Side-chain edits in an antibody Fv against a clostridial Dabb family protein

The surface covered by the antibody was a largely helical patch, bordered by loops, on a Dabb family protein from Clostridia. Every structure and binding outcome described here came from computation, not measurement.

Target sequence: MVKHIILWKLKEEYNTDEVKNGIKEGLEGLMGNIPGLLEISVQTEKLESSTADVMLYSVFEDEAALRGYAVHPSHVEVANSKVRPFTESRYCMDFSE

Starting Fv: VH: DVQLQESGPGLVKPSQSLSLTCSVTGYSDTDEYFESWIRQFPGNKLEWMGYIWDDGYIDFNPSLKSRFSITRDTSKNQFFLKLNSVTTEDTATYYCTRFELGNVIKEFWGQGTSVTVSS VL: DIQLTQTTSSLSASLGDRVTISCRASQDIYKYLNWYQQKPDGTVKLLIYYTSYLLSGVPSRFTASGSGRDYSLAISNLEQEDIATYFCQQIYSTPYTFGGGTKLEIK

Residues are numbered sequentially along each chain. Antibody residues are marked heavy-chain or light-chain, and all others belong to the target. Each design was made from, and compared with, the best sequence so far, called the parent sequence.

1. The heavy-chain W53Y + light-chain Y30V change seemed to hurt predicted binding, and the parent sequence stayed. Heavy-chain W53 in CDR-H2 had rested against R67 and A70, and light-chain Y30 in CDR-L1 against P35. Both replacements were smaller and may have covered less surface, but the model could not place this design reliably, so its contacts were unknown.

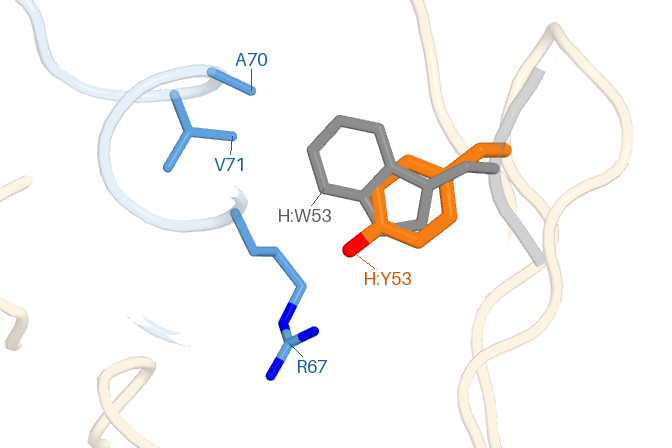
Heavy-chain W53Y near R67, A70 and V71, with the old side chain gray, the new one orange and target residues blue. In every panel, a dashed line is a polar contact in that particular model; only those that persist from model to model count as bonds in the text.

2. With heavy-chain W53Y + Y57D, the Fv was predicted to grip about as tightly as the parent sequence, which was kept. Heavy-chain Y53 only grazed R67, and heavy-chain D57 lost the tyrosine's contacts with E63 and R67. Meanwhile, heavy-chain D59 took over the salt bridge to R67 from heavy-chain D55, and heavy-chain F34 met V71. These shifts may have offset the lost aromatic contact.

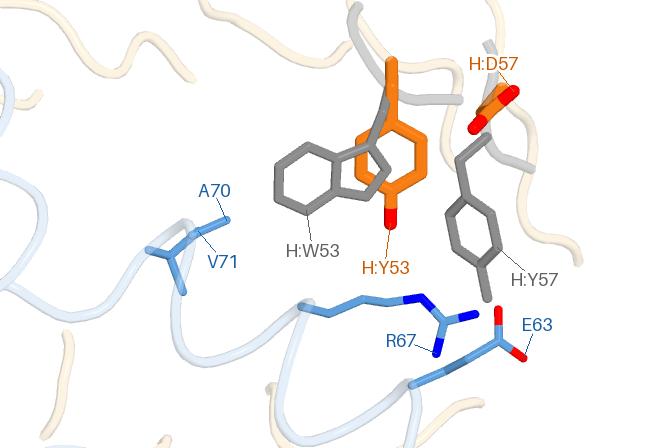
Heavy-chain W53Y + Y57D with E63, R67, A70 and V71.

3. For heavy-chain N103T + light-chain Y30R, the modelled hold was firmer, and this design became the parent sequence. Heavy-chain position 103 in CDR-H3 merely brushed N80 with either residue. Light-chain R30 kept the contact with P35 and added a salt bridge to E61. Arginine's long chain and charged tip plausibly suited a proline beside an acid, although neither edit was tested alone.

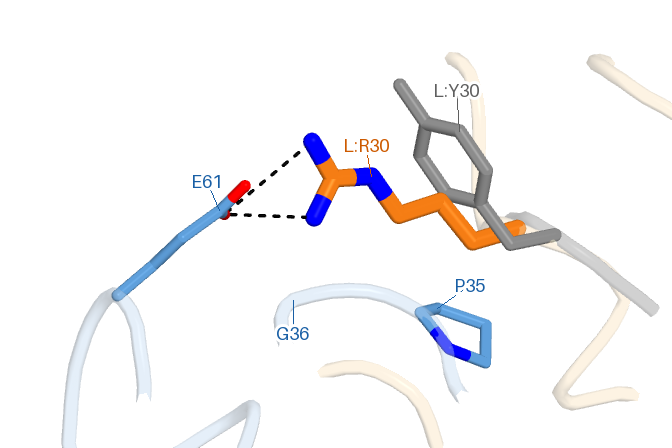
Light-chain Y30R with P35, G36 and E61.

4. The computed outcome for heavy-chain Y57A + light-chain Y32F was a wash, and neither edit was retained. Heavy-chain A57 gave up the contact with R67. In CDR-L1, light-chain F32 lost the tyrosine's hydrogen bond to the G68 backbone, but still lay against P35 and G68 and also reached V71 and H72. A backbone hydrogen bond from heavy-chain L101 to R84 disappeared too. The light-chain ring appeared to matter more than its hydroxyl.

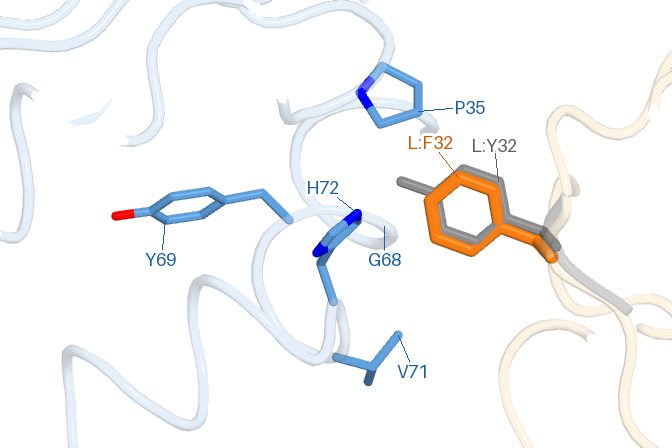
Light-chain Y32F with P35, G68, V71 and H72.

5. The light-chain Y32E + Y53L design showed far poorer predicted binding and was discarded. Light-chain E32 lost G68 and scarcely reached P35, whereas light-chain L53 in CDR-L2 kept the contact with P73. The salt bridge from light-chain R30 to E61 broke, although light-chain Y49 gained a hydrogen bond to the V71 backbone. A carboxylate was probably a poor substitute for a ring on this largely nonpolar patch.

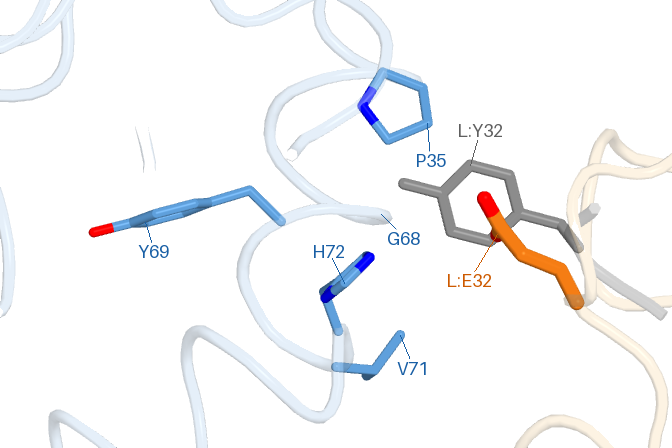
Light-chain Y32E with P35, G68, V71 and H72.

6. Heavy-chain E32D + light-chain Y53M seemed to help predicted binding, and both edits entered the parent sequence. The shorter acid in CDR-H1 preserved the contact and salt bridge with R84, and methionine lay against P73 as tyrosine had. Heavy-chain W53 lost R67, and heavy-chain L101 lost its backbone hydrogen bond to R84. The contacts did not explain the gain.

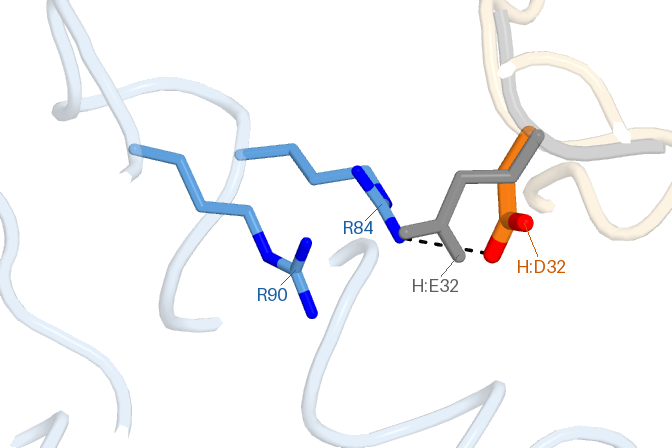
Heavy-chain E32D with R84 and R90.

7. Once heavy-chain D32F was made, the Fv was predicted to grip far more tightly, and the edit was carried forward. The aspartate had engaged only R84, whereas the phenylalanine lay across V76, A79 and R84. Heavy-chain D31 and D54 now formed salt bridges with R84, the former adding a backbone hydrogen bond. Heavy-chain L101 lost V71 and heavy-chain I105 lost V76. The ring probably buried nonpolar helix surface while nearby acids took over the charge pairing.

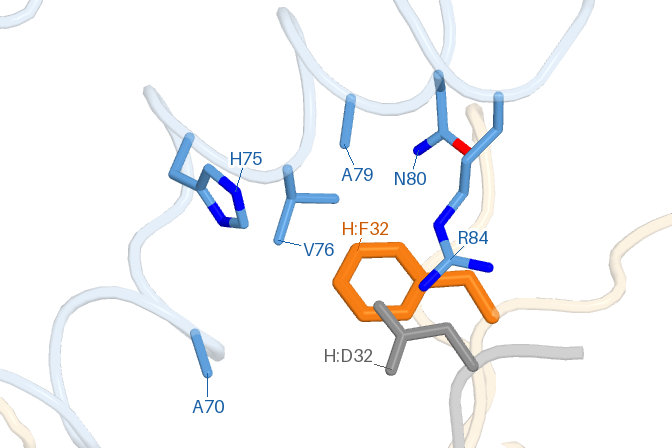
Heavy-chain D32F with V76, A79, N80 and R84.

8. The modelled hold of heavy-chain D31W + light-chain Y49W was much looser than that of the parent sequence, which stood. Heavy-chain W31 touched R84 without the aspartate's salt bridge or backbone hydrogen bond. In the framework, light-chain W49 lay against V71 and P73 but lost the hydrogen bond to the V71 backbone. Heavy-chain F32 also came away from V76 and A79, suggesting that the added bulk disturbed the fit.

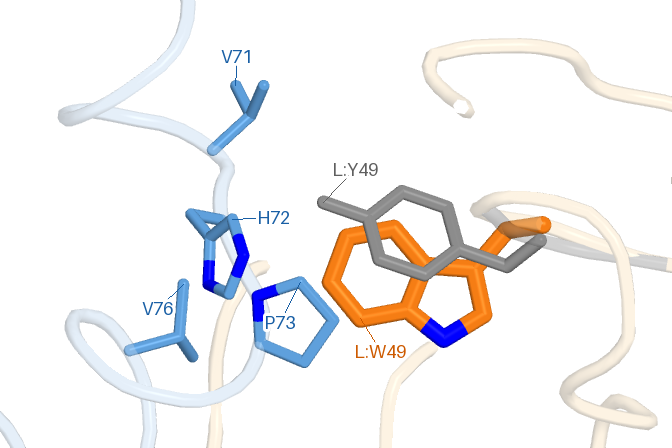
Light-chain Y49W with V71, H72, P73 and V76.

9. For heavy-chain T30N + light-chain Y32W, the computed outcome was a large loss, and the parent sequence was kept. Heavy-chain T30 in CDR-H1 had only skimmed N80, and asparagine made no stable contact. Light-chain W32 still met G68, V71 and H72 but lacked the hydrogen bond to the G68 backbone. Phenylalanine had lost that bond without evident cost, so the larger ring may have fitted poorly, though the edits were not separated.

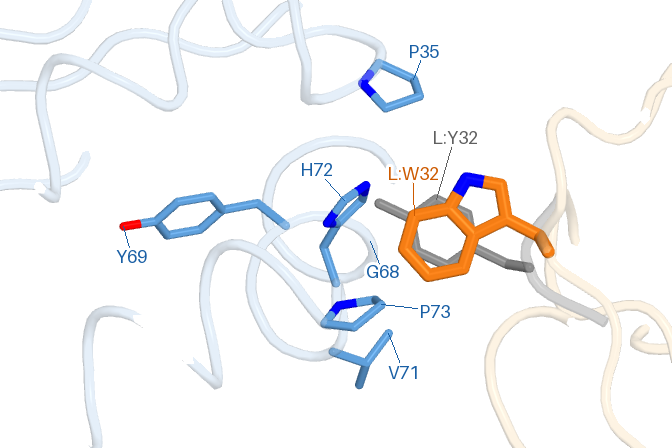
Light-chain Y32W with G68, V71, H72 and P73.

10. The heavy-chain L101Y + light-chain Y50K design showed much poorer predicted binding and was dropped. Heavy-chain L101 in CDR-H3 had touched V76 and made a backbone hydrogen bond to N80. Light-chain Y50 in CDR-L2 had covered H72 and P73 and hydrogen-bonded to H72. No dependable model of the new complex emerged, so crowding by the tyrosine and loss of the light-chain ring both remained possible causes.

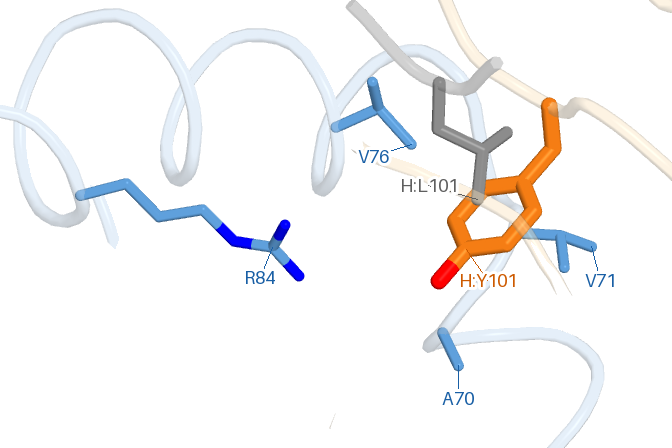
Heavy-chain L101Y with A70, V71, V76 and R84.

11. Light-chain Y32G seemed to hurt predicted binding severely, leaving the parent sequence in place. Glycine kept none of the tyrosine's contacts with G68, V71 and H72. The hydrogen bonds from light-chain Y50 to H72 and from the heavy-chain D31 backbone to R84 also vanished. This single edit suggested that the ring both filled its own site and steadied the wider interface.

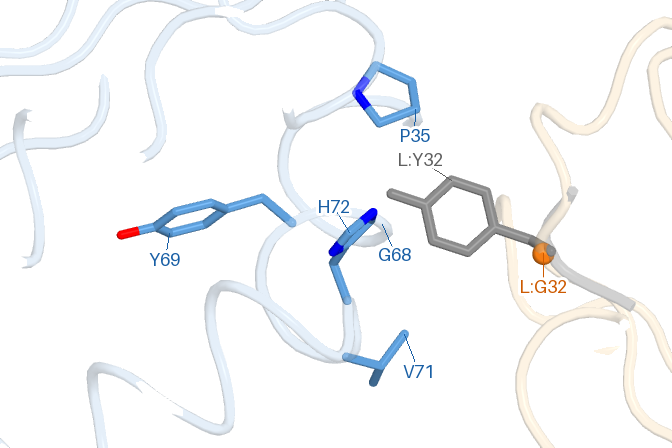
Light-chain Y32G with P35, G68, V71 and H72.

12. With light-chain Y32N, the Fv was expected to grip far more loosely, and the edit was not kept. Asparagine made only glancing contact with G68 and V71, losing H72 and the hydrogen bond to the G68 backbone. A short polar amide apparently could not replace a flat ring over the surface exposed by the target's glycine.

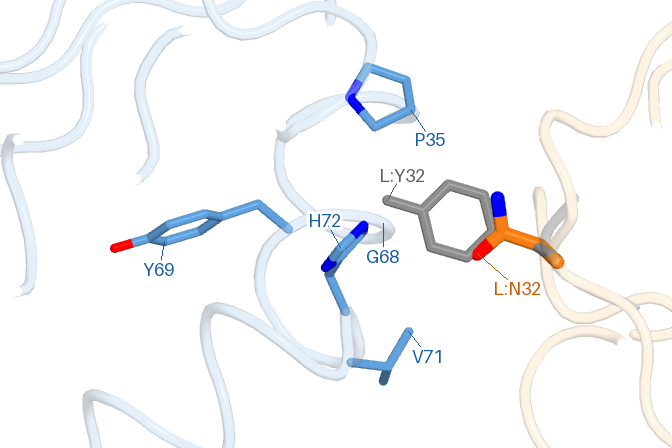
Light-chain Y32N with G68, V71 and H72.

13. For heavy-chain D31A + F32L, the modelled hold was much looser, so the parent sequence remained. Heavy-chain A31 kept the backbone hydrogen bond to R84 but could not form the salt bridge. Heavy-chain L32 touched R84 but no longer V76 or A79, suggesting that leucine lacked the ring's reach. Either loss could have contributed.

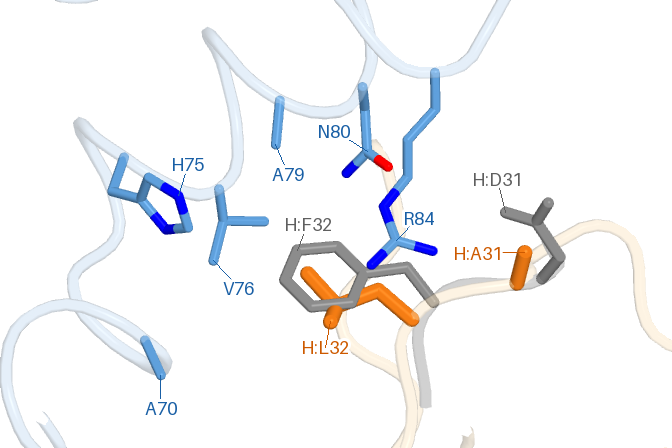
Heavy-chain D31A + F32L with V76, A79 and R84.

14. The computed outcome for heavy-chain D31N was essentially even, and the aspartate was retained. Asparagine preserved the backbone hydrogen bond to R84 and replaced the salt bridge with a neutral hydrogen bond. Charge therefore appeared dispensable here when a polar partner remained, perhaps because heavy-chain D54 still paired with R84.

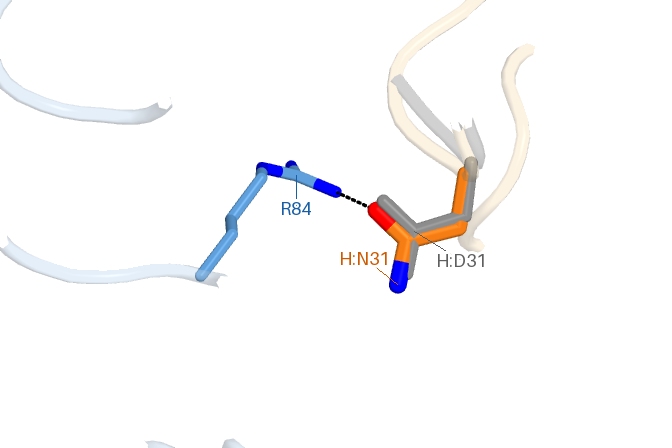
Heavy-chain D31N with R84.

15. The light-chain Y49R + Y92P design showed about the same predicted binding, and neither edit was adopted. Light-chain R49 kept the hydrogen bond to the V71 backbone but lost P73. In CDR-L3, light-chain Y92 had rested on A64, whereas proline only brushed A64, R67 and G68. A salt bridge from light-chain R30 to D62 and a contact between light-chain I91 and V71 appeared, and may have compensated.

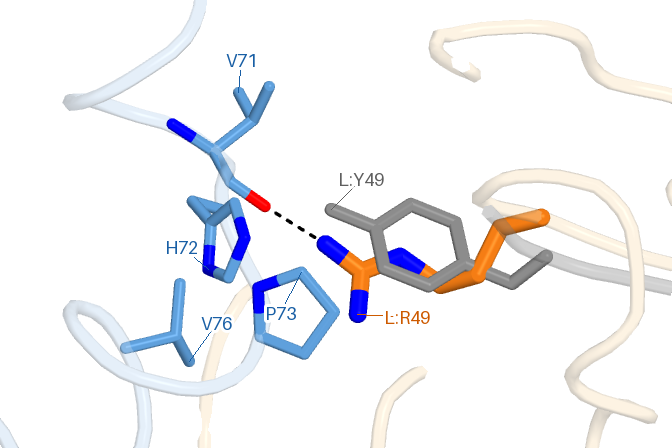
Light-chain Y49R with V71, H72, P73 and V76.

The best sequence overall was design 7, which differed from the start by heavy-chain E32F + N103T and light-chain Y30R + Y53M. Its interface was modelled with confidence, and its predicted binding was far better than that of the starting Fv.

Final Fv: VH: DVQLQESGPGLVKPSQSLSLTCSVTGYSDTDFYFESWIRQFPGNKLEWMGYIWDDGYIDFNPSLKSRFSITRDTSKNQFFLKLNSVTTEDTATYYCTRFELGTVIKEFWGQGTSVTVSS VL: DIQLTQTTSSLSASLGDRVTISCRASQDIRKYLNWYQQKPDGTVKLLIYYTSMLLSGVPSRFTASGSGRDYSLAISNLEQEDIATYFCQQIYSTPYTFGGGTKLEIK

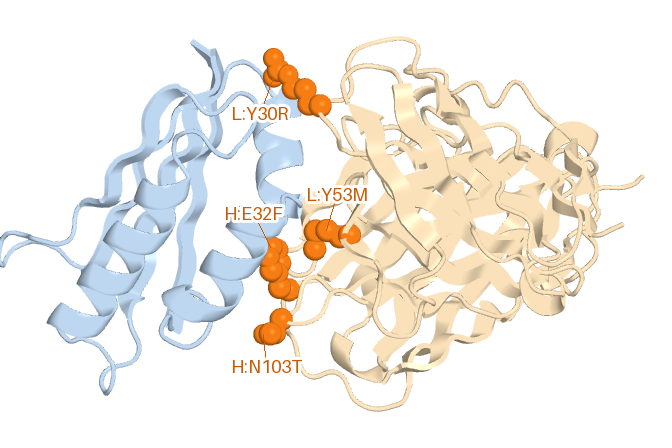
The whole final complex, with the target pale blue, the Fv pale orange and side chains that differ from the start as orange spheres.

The predictions favored aromatic rings at two positions, each supported by single edits. Heavy-chain position 32 did best with phenylalanine across V76, A79 and R84. Light-chain position 32 needed a ring over G68, V71 and H72, with tyrosine or apparently phenylalanine serving. Around these, the models favored polar partners for R84 (aspartate or asparagine at heavy-chain position 31, alongside heavy-chain D54) and, less certainly, light-chain R30 beside P35 and E61. Heavy-chain L101 and light-chain Y50 seemed worth keeping, though they were only changed together, while heavy-chain position 57 appeared tolerant. The predictions argued against glycine or asparagine at light-chain position 32. On the weaker evidence of paired edits, they also disfavored glutamate or tryptophan there, leucine at heavy-chain position 32, nonpolar residues at heavy-chain position 31 and tryptophan at light-chain position 49.